# Designing a minibinder for glycine cleavage system protein H

The target is glycine cleavage system protein H from an unclassified Desulfovibrio. Its binding site spans strands and loops, mixing nonpolar side chains, exposed backbone and charged groups. The binder is a two-helix protein of 63 residues.

Target sequence: MSLIPEDLRYSKDHMWVRMKDGEAVIGVTDYAQAQMDGITYMRIPSAGSHLAVGEVCGMVESSKPTKDLICPVKGEVAEANVALDSTPELCNKDPYGKGWILRIKTVEAPKDLMDAAAYADFCKTASK

Starting binder: SISPREAIRMIRREGFFLVQELRNEIRSRVSDPGLAERLVERLGRIKNAFNARMSRLEREVSQ

Co-folded model of the target and the binder:
Amino acid sequence: MSLIPEDLRYSKDHMWVRMKDGEAVIGVTDYAQAQMDGITYMRIPSAGSHLAVGEVCGMVESSKPTKDLICPVKGEVAEANVALDSTPELCNKDPYGKGWILRIKTVEAPKDLMDAAAYADFCKTASK
Amino acid sequence: SISPREAIRMIRREGFFLVQELRNEIRSRVSDPGLAERLVERLGRIKNAFNARMSRLEREVSQ
């Protein structure tokens, strides 16, 4: 059973978004991390990078085929989680906390993001 | 020597880095902000297409 915090927004590409004071923190959902068992390598962009909605903003290597991370917001990377360089399994163990990936400065509210209930329904349909 | 999967992953990692470098070059060298924005958007689409192709190849060699 996937954990889906009620206070977050979710993309169709299985990214969560926490909005705070004109910034978005993003990461992979609990549903997504379950499909990335044993993460061995992550590549994420550095601070100062600009990202568009739908742009690849990272990649995850594991025993499973490599997964691209798809950016759910438009903005400039203010901070990348450098702990993921040495400890990428934080995305598996604590996807909504220590497994955060990027903090992005955004000037517009993201569109087409799901709330927790809609995302839960989406995961039921997508898994089929 | 390296496996086919390792080779694909190596190229994918290099592609990610190179696209980041090119984006930085466009932002720093192209003074017309409208042109810079259009070029960066196009580069993002190229990155997405490249990564999609790498994902397909990785799945094929992992079968």
């Amino acid at each position: 059973m996937s954990l889906i915090p009620e206070d977050l927004r979710y993309s169709k590409d299985h990214m969560w978004v926490r909005m705070k004071d004109g910034e978005a923190v993003i990461g992979v959902t609990d549903y997504a991390q379950a499909q990335m068992d044993g993460i061995t390598y992550m590549r994420i962009p550095s601070a100062g990078s600009h990202l568009a909605v739908g742009e690849v903003c990272g990649m995850v290597e594991s025993s499973k085929p490599t997964k691209d991370l798809i950016c759910p917001v438009k903005g400039e990377v203010a901070e990348a989680n450098v702990a993921l360089d040495s400890t990428p399994e934080l995305c598996n163990k604590d996807p909504y906390g220590k497994g955060w990936i990027l903090r992005i400065k955004t000037v517009e509210a993201p569109k087409d993001l799901m709330d927790a209930a809609a995302y839960a329904d989406f995961c039921k349909t997508a898994s089929k | 020597s390296i496996s086919p999967r390792e080779a694909i992953r190596m190229i994918r990692r290099e592609g990610f880095f190179l696209v980041q470098e090119l984006r930085n070059e466009i932002r720093s060298r192209v003074s017309d902000p409208g042109l810079a924005e259009r070029l960066v958007e196009r580069l993002g689409r190229i990155k997405n297409a490249f990564n999609a192709r790498m994902s397909r190849l990785e799945r094929e060699v992992s079968q």

All structures and outcomes here are computed, from scoring predicted interfaces, and none is measured. Every replacement is made in the binder. Each variant is built on and compared with the reference, the best design so far, and its replacements are kept only if it outscores that design.

## R23→Q and N51→M

What do R23→Q in helix 1 and N51→M in helix 2 do together?

Result: The modelled interface improves greatly, and this variant becomes the reference. Q23 trades a salt bridge with target E55 for a hydrogen bond. M51 gives up a hydrogen bond to target D68 but lies against target V56, D68 and now M59. Extra nonpolar contact plausibly helps, though neither replacement is tested alone.

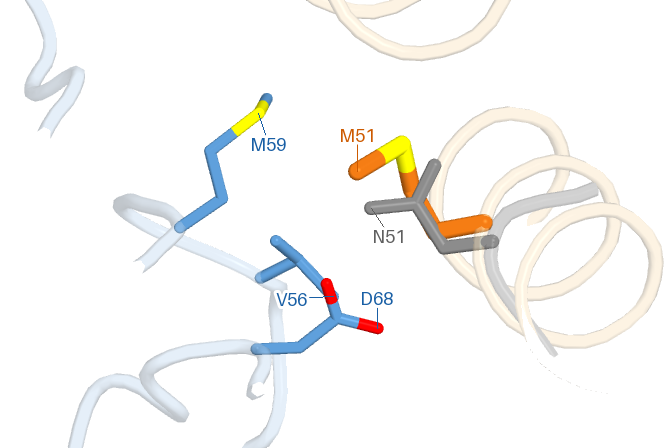
N51→M beside target V56, M59 and D68, with the old side chain gray, the new one orange and target residues blue. In every panel, a dashed line is a polar contact in that particular model; the text counts only contacts that most of the models share.

## R12→Y and R13→M

Can helix 1 take R12→Y and R13→M?

Result: The calculation strongly disfavors the pair and cannot place the binder reliably. In the reference, R12 forms a salt bridge with target D68, and R13 with target E61. Neutral side chains cannot reproduce that charge pairing, a likely cause.

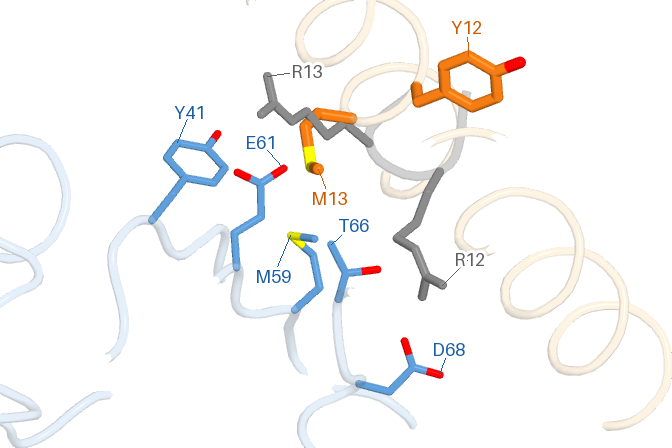
R12→Y and R13→M with target Y41, M59, E61, T66 and D68.

## R12→M and N48→D

What about R12→M with N48→D in helix 2?

Result: Computed binding goes down sharply, and the pose is uncertain. Besides removing R12's charge, the variant changes N48, whose amide hydrogen-bonds to the backbone of target G54 and V56. Aspartate lacks the amide's donor group and may also repel target E55.

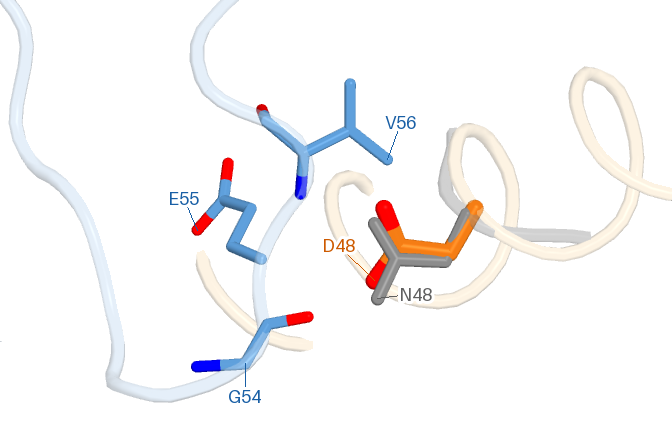
N48→D near target G54, E55 and V56, with the variant laid onto the earlier pose.

## G44→S

How does G44→S in helix 2 fare?

Result: It is inferior by the score. Glycine only grazes target E55, whereas serine rests against it and hydrogen-bonds to it. However, binder Q23 loses its own bond to E55, and binder E37 its salt bridge with target K74. The new bond appears to come at the expense of existing ones.

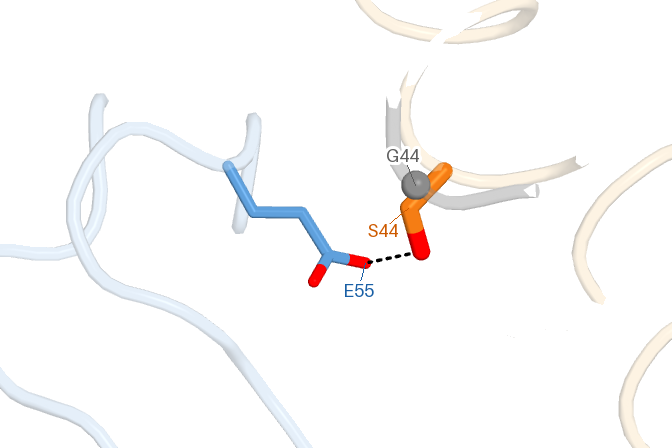
G44→S beside target E55.

## Q20→A and K47→R

What follows from Q20→A in helix 1 and K47→R in helix 2?

Result: The modelled interface deteriorates badly. Alanine loses Q20's contact with target P45 and its bond to the S46 backbone. K47 lies along target E55 and V56, forming a salt bridge with the first and a backbone hydrogen bond with the second, while arginine only skims them. Keeping a charge does not guarantee keeping its interactions.

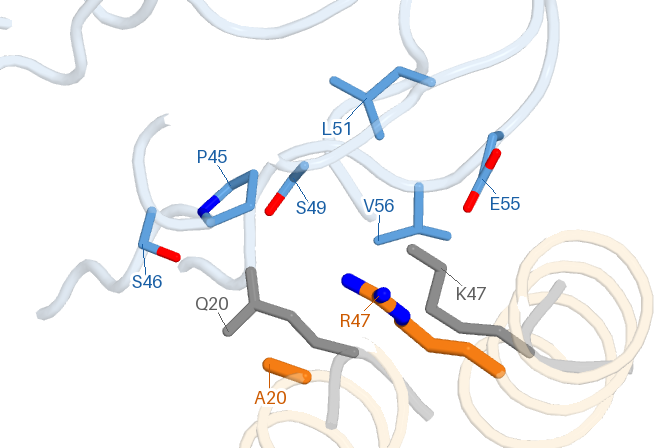
Q20→A and K47→R with target P45, S46, E55 and V56.

## Q20→N

And Q20→N by itself?

Result: The calculation favors it, and N20 enters the reference. Shorter by one methylene, asparagine only brushes target P45 and drops the bond to the target's S46 backbone. The contacts do not explain the gain, but they suggest that this bond is dispensable.

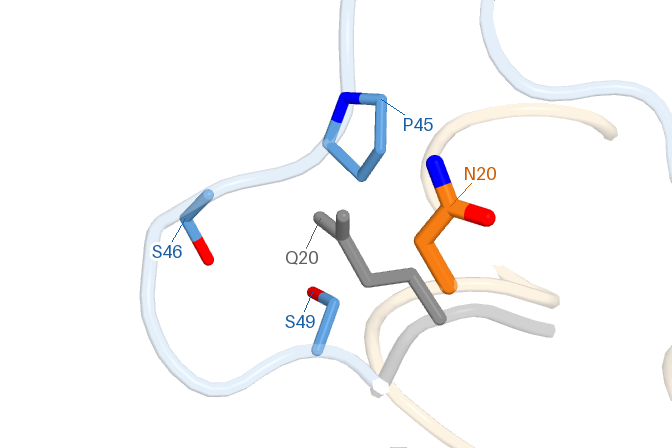
Q20→N near target P45, S46 and S49.

## F16→D and N48→M

What happens with F16→D in helix 1 and N48→M in helix 2?

Result: The variant is far inferior by the score, with no dependable pose. The F16 ring covers target R43, I44 and the stretch from V56 to M59, a surface that a small, charged aspartate probably suits poorly. Methionine also cannot replace N48's hydrogen bonds to the target backbone.

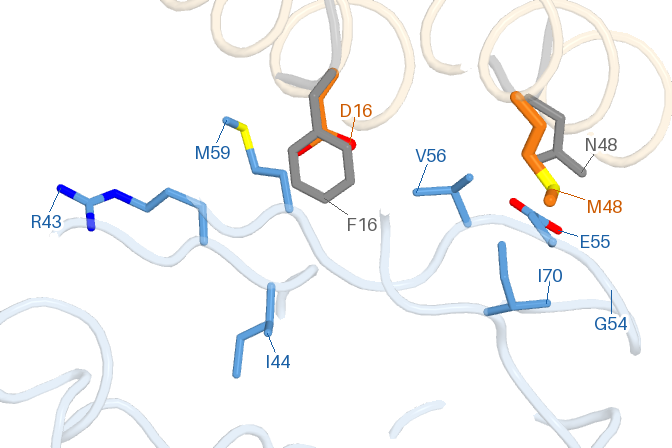
F16→D and N48→M near target R43, I44, G54, V56 and M59, with the variant laid onto the earlier pose.

## F17→V and V19→I

Do F17→V and V19→I in helix 1 make a difference?

Result: Computed binding goes up, and both join the reference. Neither position touches the target consistently, before or after. Elsewhere, binder N24 gains a hydrogen bond to target S46, while binder R5 loses one to the target's S62 backbone and binder E58 leaves target P65. Any benefit seems indirect, perhaps through how the helices sit.

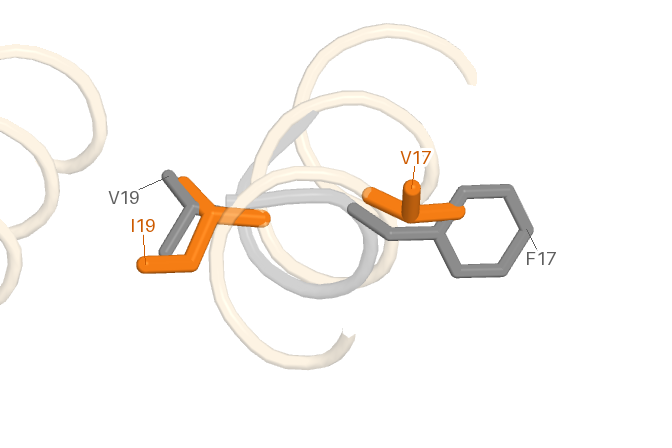
F17→V and V19→I, with no target residue close enough to be drawn.

## V40→S and E41→Q

How does helix 2 respond to V40→S and E41→Q?

Result: The score is essentially unchanged, so the reference stays. S40 loses a faint contact with target H50, and Q41 reduces a salt bridge with target K74 to a light touch. Binder N24's bond to target S46 also goes. None of these interactions appears essential.

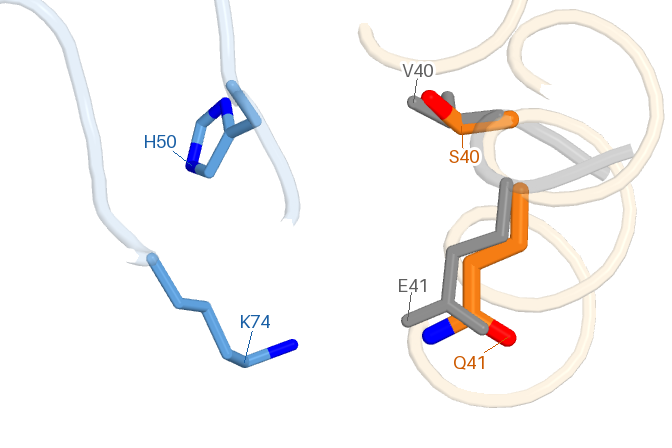
V40→S and E41→Q near target H50 and K74.

## E37→W

What does E37→W in helix 2 bring?

Result: The calculation disfavors it. Tryptophan lies against target H50 and K74 but sacrifices glutamate's salt bridge with K74, and binder N24 loses its bond to target S46. The added surface and small gains elsewhere apparently do not compensate.

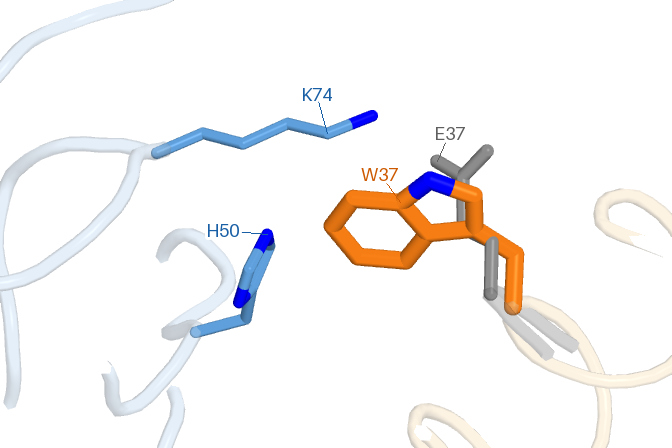
E37→W beside target H50 and K74.

## M51→R and A52→S

What about the helix 2 neighbors M51→R and A52→S?

Result: Computed binding falls steeply, and no trustworthy pose emerges. A52 has only marginal contact with target D68, whereas M51 nestles against target V56, M59 and D68. Arginine might pair with D68, but its charge probably suits the two nonpolar residues poorly. Serine's share of the loss is unknown.

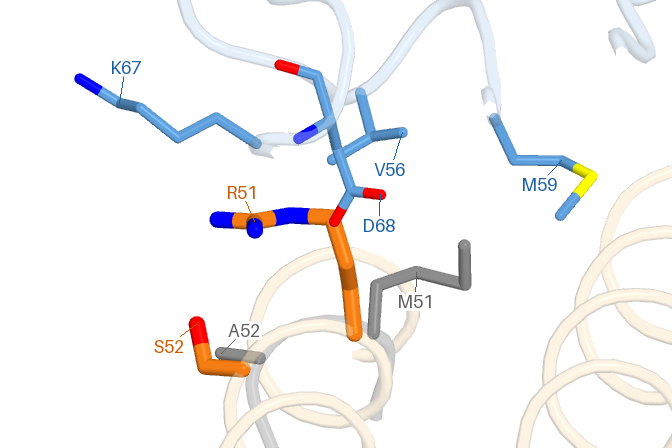
M51→R and A52→S near target V56, M59, K67 and D68, with the variant laid onto the earlier pose.

## R13→W and E41→D

How do R13→W in helix 1 and E41→D in helix 2 compare with the reference?

Result: The modelled interface deteriorates greatly. Tryptophan keeps R13's contact with target M59, but exchanges Y41 for R43 and loses the E61 salt bridge. Binder F16 parts from target R43 and I44, and binder R9 loses its own bridge to E61. D41 no longer reaches target K74, but that bridge was lost earlier without cost, so the bulky tryptophan is the likelier cause.

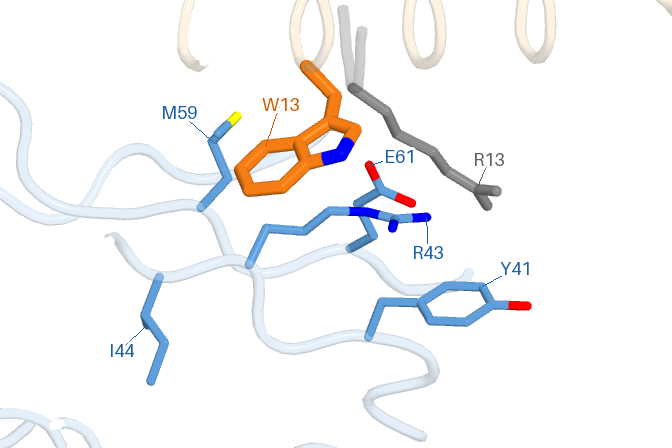
R13→W with target Y41, R43, I44, M59 and E61.

## R27→E and K47→R

What if K47→R comes with R27→E in helix 1?

Result: This variant is inferior by the score. E27 adds hydrogen bonds to target H50. R47 keeps the E55 salt bridge and V56 backbone bond but loses lysine's snug contact with these target residues. The links from binder Q23 to target E55 and binder E37 to target K74 also break. Both R47 variants fit less closely here, suggesting that lysine's shape matters.

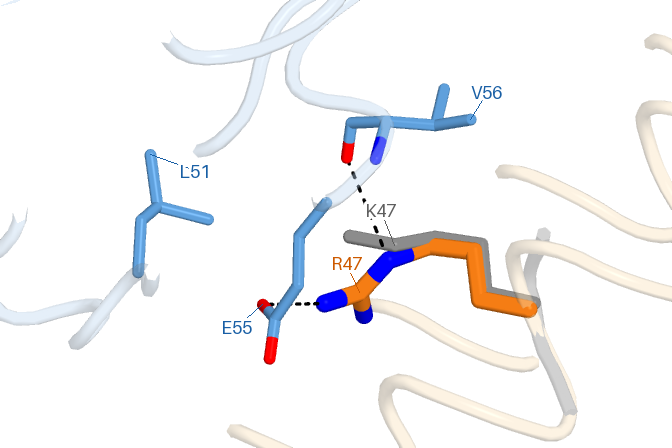
K47→R beside target L51, E55 and V56.

## R9→K and F16→Y

What do the conservative helix 1 replacements R9→K and F16→Y do?

Result: Computed binding goes down. K9 still touches target E61 but lacks arginine's salt bridge and its bond to the target's S62 backbone. Y16 hydrogen-bonds to the backbone of target G58, yet loses I44 and C57. The hydroxyl may shift the ring, though either replacement could be responsible.

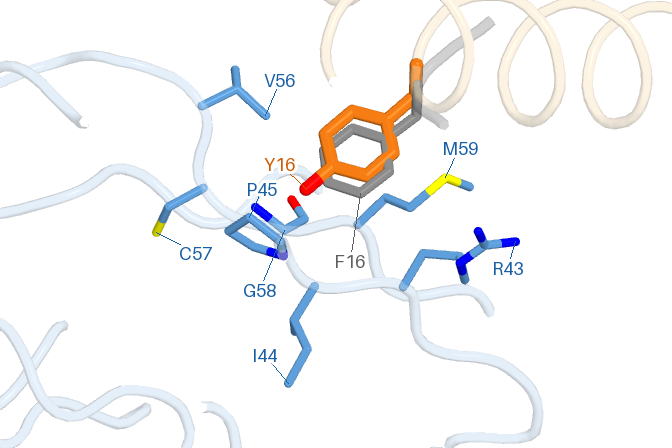
F16→Y with target R43, I44, V56, C57, G58 and M59.

## N48→H and R59→Q

What comes of N48→H and R59→Q in helix 2?

Result: The pair is disfavored by the calculation. Q59 rests against target P65, as arginine does. H48 only grazes target G54, V56 and I70 and makes none of asparagine's backbone hydrogen bonds, which points to position 48 as the likelier cause.

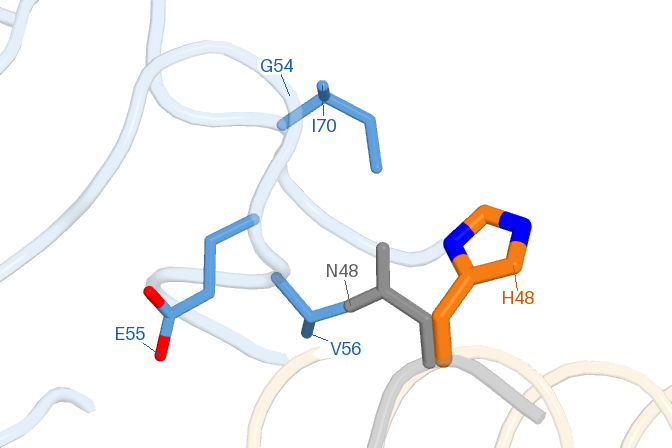
N48→H near target G54, E55, V56 and I70.

## R12→G and N48→Y

How does R12→G combine with N48→Y?

Result: The modelled interface deteriorates severely. Glycine loses R12's salt bridge with target D68 and its bond to the V60 backbone, and may also loosen the helix. Y48 leans on target V56 and I70, but without asparagine's backbone bonds. Nonpolar contact seems a poor substitute for these polar links.

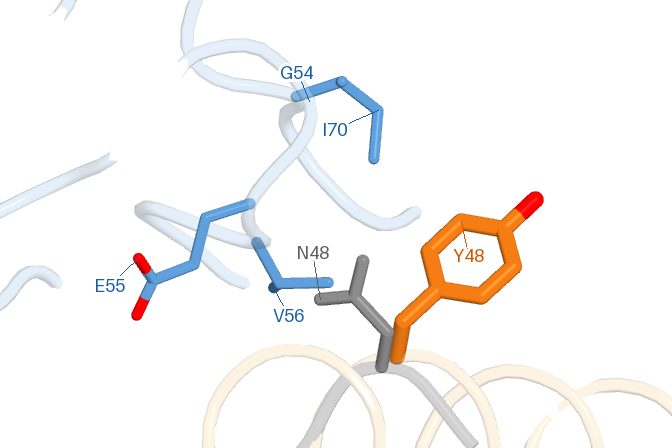
N48→Y with target G54, E55, V56 and I70.

## R9→K and N48→I

And R9→K together with N48→I?

Result: Computed binding drops a long way. This time K9 keeps the salt bridge with target E61, though it again misses the S62 backbone. I48 touches target E55, but its hydrocarbon side chain cannot hydrogen-bond to target G54 or V56. Lost backbone bonds at both positions plausibly contribute.

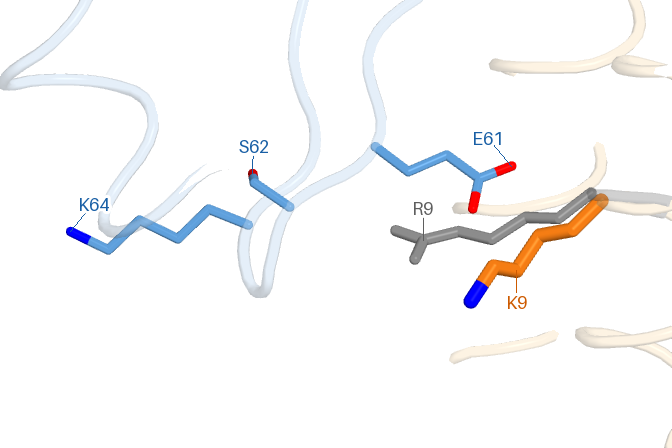
R9→K near target E61, S62 and K64.

## F16→P and N20→D

What happens to helix 1 with F16→P and N20→D?

Result: The calculation heavily disfavors this variant. Proline retains none of the ring's steady contacts and tends to distort helices, while D20 brings a negative charge close to target E55. Binder R12 and R13 also lose touch with target M59, suggesting a wider disturbance.

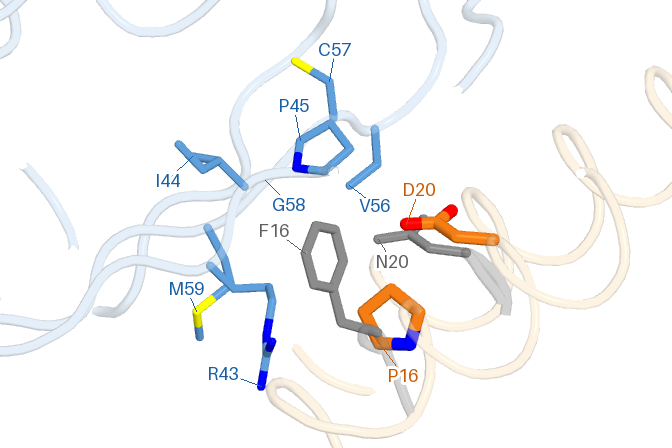
F16→P and N20→D with target R43, I44, P45, V56 and M59.

## R5→H

Does R5→H in helix 1 matter?

Result: Computed binding stays about level, and the reference keeps R5. Histidine loses the hydrogen bond to the backbone of target S63 and makes no lasting contact, so that bond seems to contribute little.

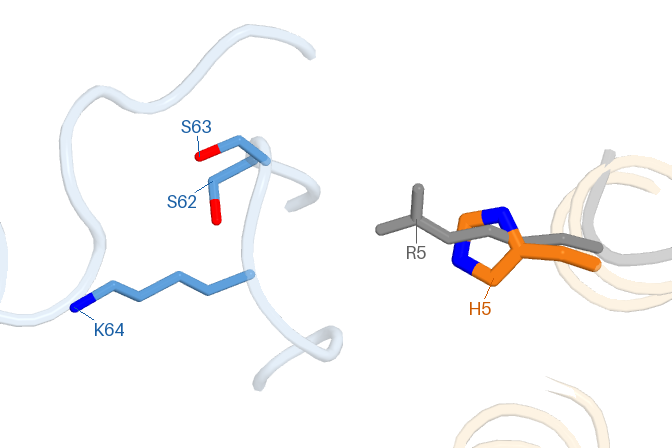
R5→H near target S62, S63 and K64.

## The final design

The best design carries F17→V, V19→I, Q20→N, R23→Q and N51→M. It is far superior to the start by the score, and its interface is predicted with confidence.

Final binder: SISPREAIRMIRREGFVLINELQNEIRSRVSDPGLAERLVERLGRIKNAFMARMSRLEREVSQ

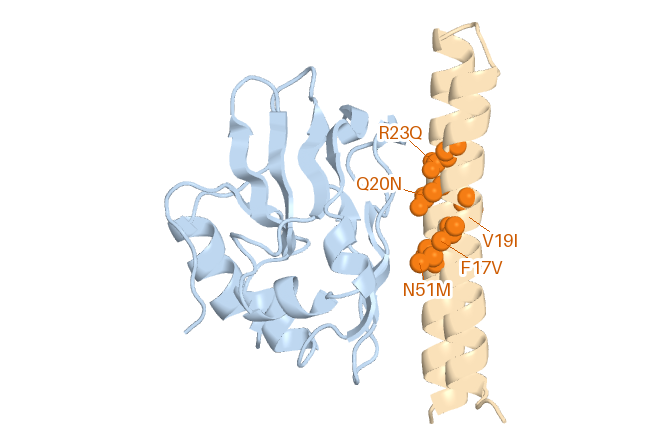
The final complex, with the target pale blue, the binder pale orange and side chains that differ from the start shown as orange spheres.

## What this target wants from a binder

The predictions favor a nonpolar center, with binder F16 spread over target R43, I44 and V56 to M59, and binder M51 against target V56, M59 and D68. Beside it, they favor arginines at binder positions 9, 12 and 13, pairing with target E61 and D68.

On helix 2, the preferred residues are K47, fitted along target E55 and V56, and N48, whose amide bonds to the target's G54 and V56 backbone. Every variant that replaces one of these seven binder residues scores lower, although each carries a second replacement, so individual roles remain inferences.

Toward the edges, the calculation prefers N20 to glutamine, G44 to serine and E37 to tryptophan. It favors Q23 together with M51, and V17 together with I19, while binder positions 5, 40 and 41 tolerate the replacements tried.

The predictions argue against charge in the nonpolar center, proline at binder position 16, new acidic side chains near target E55, and trading backbone hydrogen bonds or the central salt bridges for bulk.